Engineer: The surface this binder covers is a mostly helical patch, with adjoining loops, on a bacterial tetrapyrrole biosynthesis glutamyl-tRNA reductase dimerisation domain-containing protein.

The target sequence is: MSEQVLKTLQGVVTDAIEERRGLVVYSRLEPVEIDRLARRVERETIEKVRGLLPASTDDQRVAGLRNRLRRMEEELEQLGGLVDIRDQSRQMQNDEIVWQAFEDIAWMLGIE

The 88-residue minibinder starts as: MDIKDRIKKILPNLKKYELKIKKKESEEDKGEWYDVEVELTGYFPGGIEVTRTLKVQVEKNHFPWKVYQIIRTLARMIRIYLRRKGLL

Folding the sequences together gives this model.
């Protein structure tokens, strides 16, 4: 994977992490709206990263990233739609799944 | 699960932590909002001490949920720092 592509991917993922953090931590939006917007950031990030990855599967980092994105997409599917805001334990479990996925992707990209 | 267990889950090898939460009613929003400052300090092997702080306005009826999100964010910020320094 070229250094140019790697830097672009790092920027995309860094921006997504910061945007999601802004929604979850800093925004004054209602929790239902925060959840809806956070899901959009997550899915858009998967698509952006997938679209920027080289078509070749010879690169083990590229192959690893494609696999992690597939798993993240599956994890998001299992979260389902909007989570009942009254079930704070479930909400926290779901949020942990998403943050772990971002952290794994950032690790593979060498961001943090 | 209580917050102590969540902090320890996010931060492996944590020896102890200090959590400071300051909240006060916002003067400008009819008392419907808190001004919240959260500081998390983690202590790790080798005398390593890492502190992170966030200041956020929180609507009163969202306070428990939002505070949990702030604390988890601080813990992950500390974890990211430790990983970057090769201390994990």
């Amino acid at each position: 994977m070229s250094e140019q592509v790697l830097k672009t991917l790092q920027g995309v993922v860094t921006d997504a992490i910061e945007e999601r953090r802004g929604l979850v931590v800093y925004s004054r939006l209602e929790p239902v709206e925060i959840d809806r917007l956070a899901r959009r950031v997550e899915r858009e990030t998967i698509e952006k990263v997938r679209g920027l990855l080289p078509a070749s599967t010879d690169d083990q980092r590229v192959a690893g990233l494609r696999n992690r994105l597939r798993r993240m997409e599956e994890e998001l599917e299992q979260l389902g739609g909007l989570v009942d805001i009254r079930d704070q334990s479930r909400q926290m479990q779901n949020d942990e799944i998403v943050w772990q996925a971002f952290e794994d992707i950032a690790w593979m990209l060498g961001i943090e | 699960m209580d917050i102590k267990d969540r902090i320890k889950k996010i931060l492996p090898n944590l020896k102890k932590y200090e959590l400071k939460i300051k909240k006060k009613e916002s003067e400008e929003d009819k008392g419907e909002w808190y001004d919240v400052e959260v500081e998390l300090t983690g202590y790790f092997p080798g005398g390593i001490e890492v502190t992170r702080t966030l200041k956020v306005q929180v609507e009163k009826n969202h306070f428990p949920w939002k505070v949990y999100q702030i604390i988890r964010t601080l813990a992950r910020m500390i974890r990211i720092y430790l990983r970057r320094k090769g201390l994990l």

How do they meet?

Analyst: The binder's second helix lies across the target's hydrophobic V24, V25, I34 and M92 and reaches its acidic E96 and E103. The binder's strands sit near the target loop carrying R28 and E30. Every structure and effect here comes from computation, and none is confirmed by experiment.

Engineer: Call the best binder so far the reference, and make each swap on it. What does R72L do in the second helix?

Analyst: It is predicted to be beneficial and becomes the reference. The arginine forms salt bridges with target D95 and E96, rests against M92 and hydrogen-bonds to its backbone. The leucine has no consistent partner in this variant, so the contacts don't explain the gain.

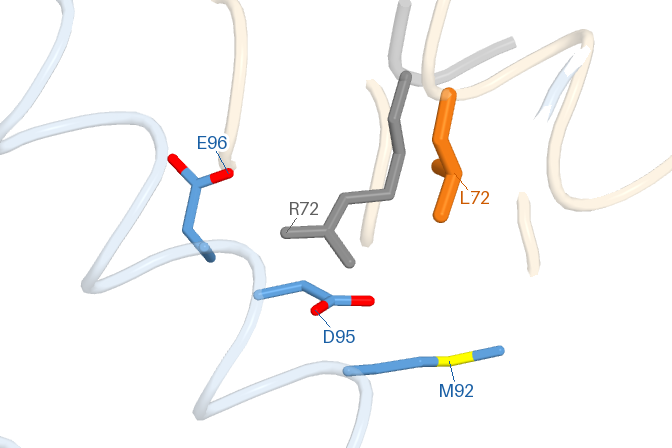
Binder swap R72L, with the old side chain gray, the new one orange, and target M92, D95 and E96 blue. Each close-up shows one of several predicted models, with close polar atoms joined by dashes; the description keeps to bonds found in a majority of the models.

Engineer: What about W65Y with R83L, toward opposite ends of that helix?

Analyst: A large predicted loss, so the reference stands. Binder W65 lies against target P31 and I34, while R83 pairs with target D104, touches W107 and hydrogen-bonds to the E103 backbone. The variant cannot be placed reliably, and either swap could be responsible.

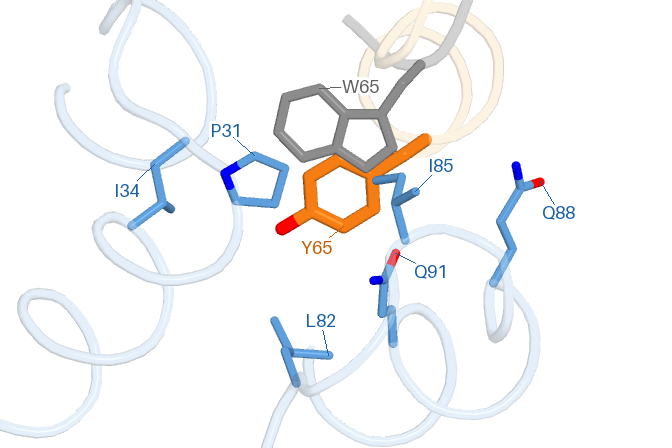
W65Y with target P31, I34, Q88 and Q91.

Engineer: And I80R, in the same helix?

Analyst: It is predicted to be neutral and isn't kept. Isoleucine touches target E103, whereas arginine reaches E112 but comes near the positive R21. Binder R79 also gains a hydrogen bond to target Q100. The new contacts and the repulsion may cancel.

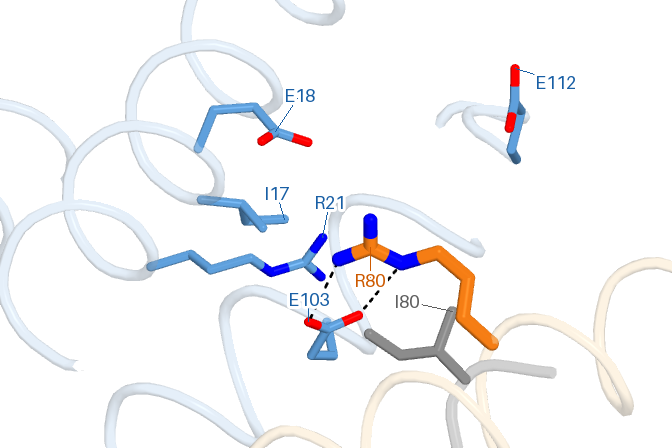
I80R with target R21, E103 and E112.

Engineer: How does N61K fare, near the start of the helix?

Analyst: Predicted affinity is much higher, and this variant becomes the reference. Asparagine has no lasting contact, while lysine forms a salt bridge with target E30. Its length and positive charge probably suit that acidic loop residue, especially with the binder's own negative E59 nearby.

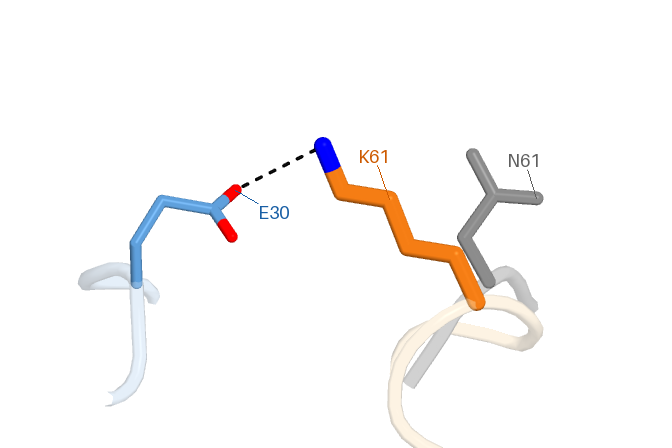
N61K with target E30.

Engineer: What happens with R76K, farther along the helix?

Analyst: It is predicted to weaken binding greatly, so R76 stays. The arginine pairs with target E96 and leans on W99, and with lysine no dependable binding arrangement emerges. Charge alone seems insufficient. Arginine's flat, longer-reaching guanidinium group may be better at serving an acid and an aromatic ring together.

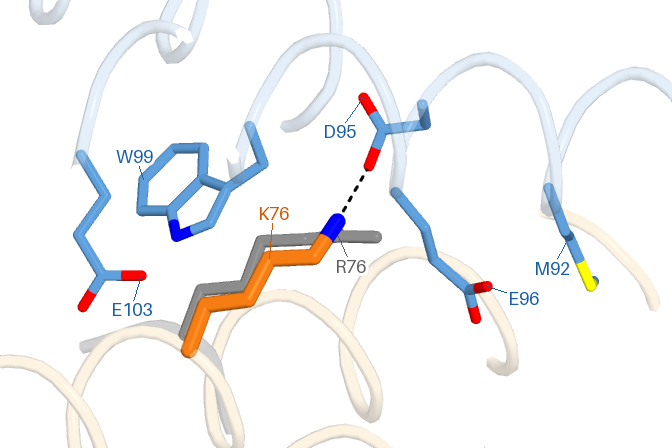
R76K with target E96, W99 and E103.

Engineer: And K66S, also in that helix?

Analyst: That is predicted to be strongly deleterious and is dropped. The lysine donates a hydrogen bond to the backbone of target V24 and lies against V25. With serine, the binder's placement is uncertain, plausibly because the side chain is too short to reach that backbone.

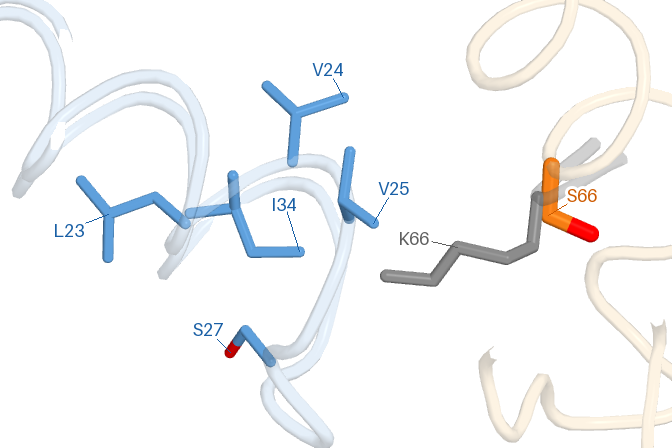
K66S with target V24, V25 and S27.

Engineer: Suppose K66Y comes with L72A.

Analyst: Predicted affinity is far lower, and neither is kept. Binder K66 has the same contacts as before, and in this reference L72 touches target M92. The variant has no well-defined position on the target. Tyrosine may fit poorly and alanine offers less hydrophobic surface, but their effects can't be separated.

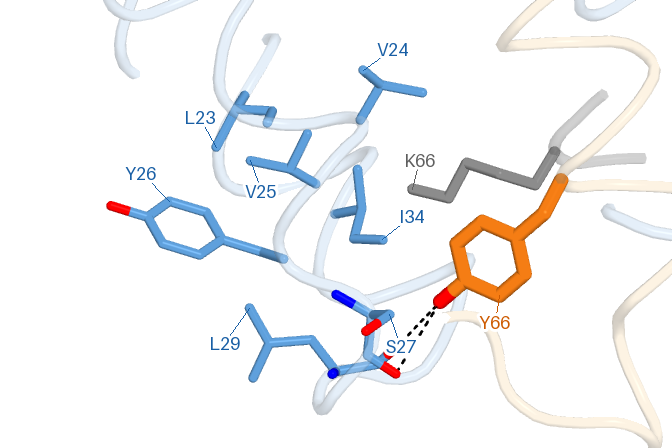
K66Y with target V24, V25, Y26 and S27.

Engineer: What of W33M in the second strand, with Y68K in the second helix?

Analyst: A predicted gain, and both enter the reference. Methionine lies against target R28 as tryptophan does, and lysine takes over tyrosine's contact with target M92. Flexible chains might settle more easily than rings here, but the unchanged partners offer no clear explanation, and neither swap can take the credit alone.

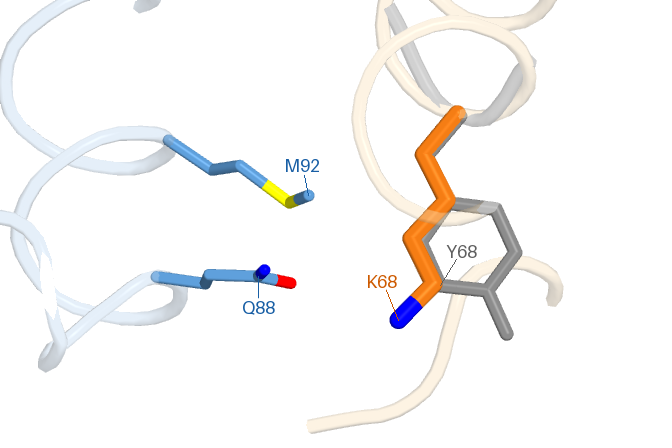
Y68K with target Q88 and M92.

Engineer: How about R76N and R79G, a helical turn apart?

Analyst: Together they are predicted to weaken binding sharply, so both arginines remain. Binder R76 engages target E96 and W99, and R79 forms salt bridges with target E96 and E103. No reliable complex is modelled without them. Losing positive charge opposite those acids is a likely cause, and glycine may also destabilize the helix.

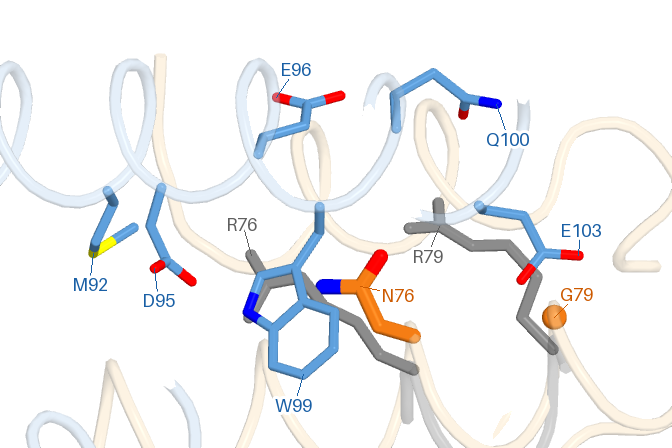
R76N and R79G with target E96, W99 and E103.

Engineer: And R76N paired with E59H, in the third strand?

Analyst: The predicted loss is large, and the reference is unchanged. Histidine removes a negative charge near target E30 but finds no regular partner. Asparagine still touches target W99, yet loses the E96 salt bridge. Elsewhere, binder D29 and R83 gain salt bridges, while W65, K66 and T73 lose a hydrogen bond to target Q91, a bond to the S27 backbone and contact with R21, respectively. Given R76K, losing the arginine is the likelier cause, though this variant doesn't isolate it.

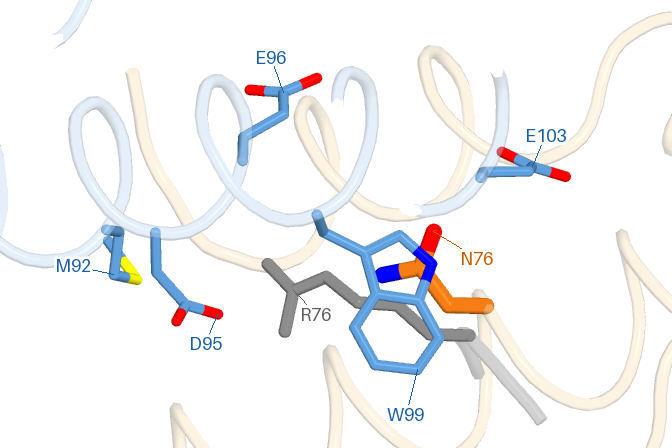
R76N with target D95, E96 and W99.

Engineer: What does K55L, in the third strand, do alongside W65H?

Analyst: The pair is predicted to be deleterious and is set aside. Either residue at binder position 55 only grazes target Y26. Histidine keeps tryptophan's contact with target Q88 and its hydrogen bond to Q91, but no longer covers P31 and I34. That lost hydrophobic contact may explain the result.

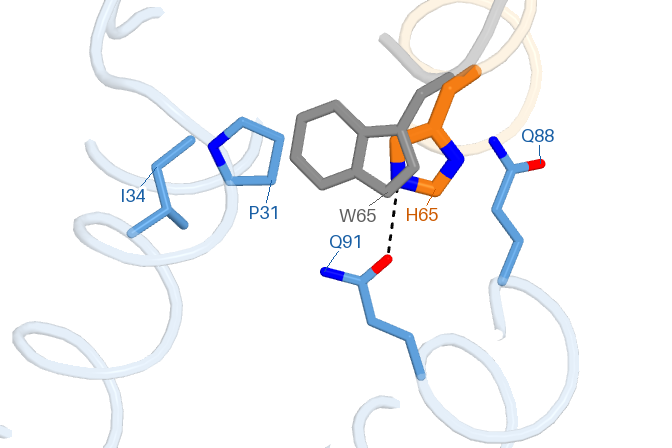
W65H with target P31, I34, Q88 and Q91.

Engineer: Back in the second strand, what about M33E?

Analyst: Predicted affinity is about the same, so methionine stays. Glutamate turns a packing contact with target R28 into a salt bridge, and binder K66 picks up contact with target V25. The charge pair may only repay the cost of shedding water and losing methionine's packing.

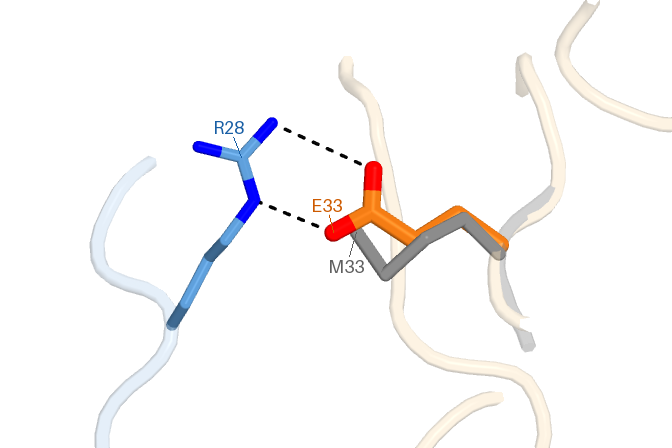
M33E with target R28.

Engineer: And I80T in the second helix?

Analyst: It brings a large predicted loss and isn't carried forward. Isoleucine's contact with target E103 disappears, and threonine only brushes E112. Since arginine is tolerated here, the position probably needs enough hydrocarbon length, which short, polar threonine lacks.

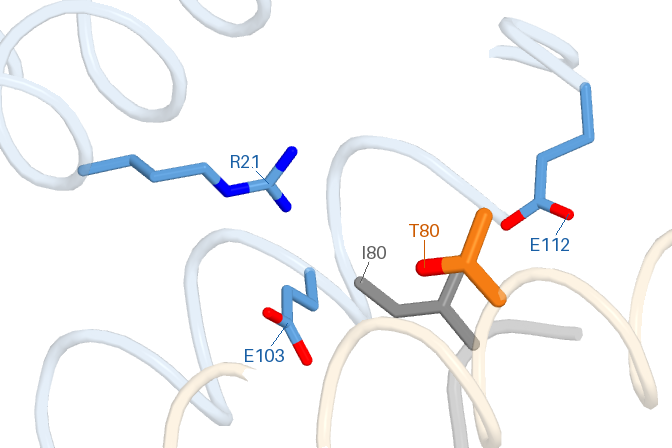
I80T with target R21, E103 and E112.

Engineer: How do K66I and R79L fare together?

Analyst: They are predicted to be highly deleterious, and the reference holds. In it, binder K66 hydrogen-bonds to the backbone of target V24 and S27, and R79 pairs with target E96 and E103. Hydrocarbon side chains can do neither job, which may be why the variant's docking is unresolved.

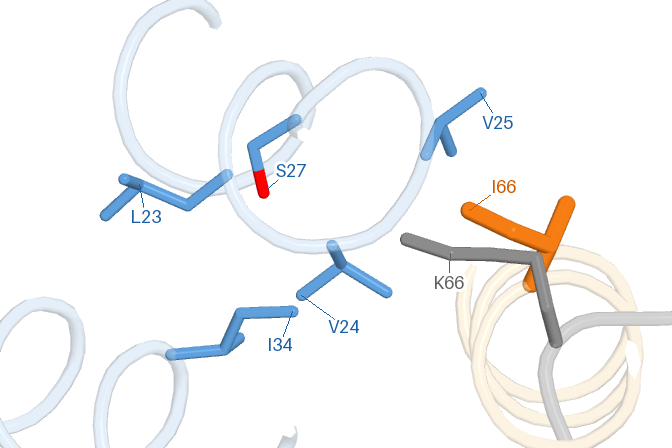
K66I, laid onto the reference's pose, with target V24, V25 and S27.

Engineer: What about K66M by itself?

Analyst: Predicted affinity is much lower, so lysine is retained. The variant has no trustworthy placement. Methionine approaches lysine's length but cannot donate hydrogen bonds to the backbone of target V24 and S27, suggesting that the charged tip matters as well as reach.

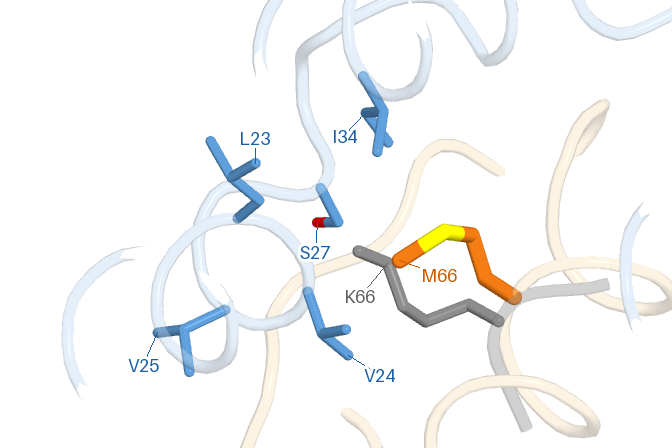
K66M with target V24, S27 and I34.

Engineer: And H62F with W65Y, both early in the second helix?

Analyst: A large predicted loss, and neither is adopted. Phenylalanine still touches target E30 and P31 but lacks histidine's hydrogen bond to E30. Tyrosine keeps target P31 and hydrogen-bonds to D35, giving up I34, Q88 and Q91. Binder K61 also loses its salt bridge to target E30. New backbone hydrogen bonds from binder K66 and R83, and relief of the repulsion at E59, apparently don't compensate. Each swap's share is unknown.

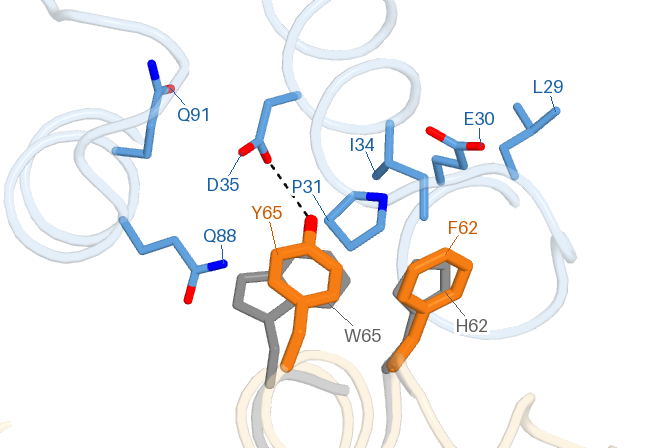
H62F and W65Y with target E30, P31, I34, D35 and Q91.

Engineer: What does K66L do?

Analyst: It is predicted to weaken binding severely and is left out. Leucine's side chain cannot replace lysine's hydrogen bonds to the backbone of target V24 and S27, and no convincing complex forms in the prediction. Despite the nearby valines, this site appears to need a long hydrogen-bond donor.

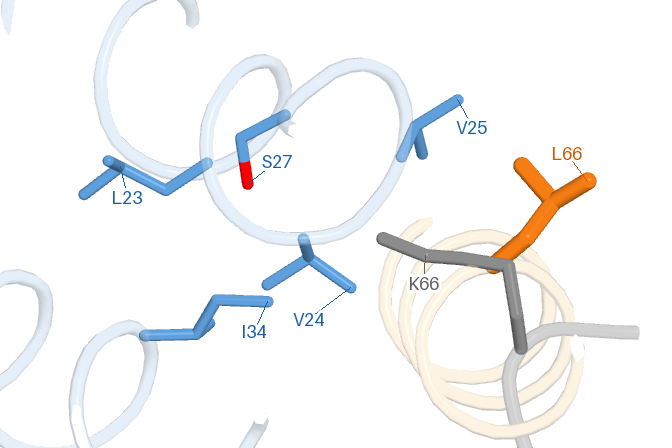
K66L, laid onto the reference's pose, with target V24, V25 and S27.

Engineer: Which design comes out best overall?

Analyst: The one carrying W33M, N61K, Y68K and R72L, whose predicted affinity is far higher than the start's and whose interface is modelled with confidence.

Its sequence is: MDIKDRIKKILPNLKKYELKIKKKESEEDKGEMYDVEVELTGYFPGGIEVTRTLKVQVEKKHFPWKVKQIILTLARMIRIYLRRKGLL

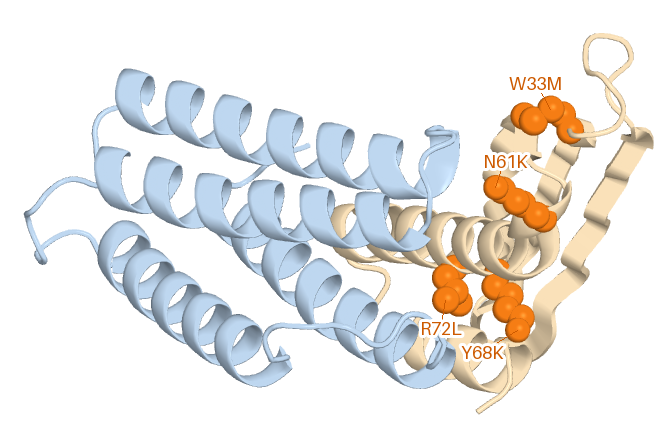
The whole final complex, with the target pale blue, the binder pale orange, and side chains that differ from the start as orange spheres.

Engineer: So what does this target want from a binder?

Analyst: The predictions favor a helix with specific positive side chains: lysine at 61 for target E30, lysine at 66 for the backbone of target V24 and S27, and arginine at 76 for target E96 and W99. Binder position 80 does best with a substantial side chain, isoleucine or arginine. Single swaps support each of these.

Paired swaps suggest, less directly, keeping binder W65 across target P31, I34, Q88 and Q91, binder H62 at target E30, and binder R79 and R83 along the acidic stretch from target E96 to D104. Beside target M92, leucine is favored over arginine at binder position 72, and lysine is accommodated at 68. Position 33, facing target R28, accepts varied chemistry.

The predictions argue against short or hydrophobic residues at 66, even the conservative lysine at 76, threonine at 80 and, more tentatively, smaller rings at 65. They also favor judging each salt bridge by its setting: adding one brings a large predicted gain at 61 and little change at 33, while position 72 does better with a residue that forms none.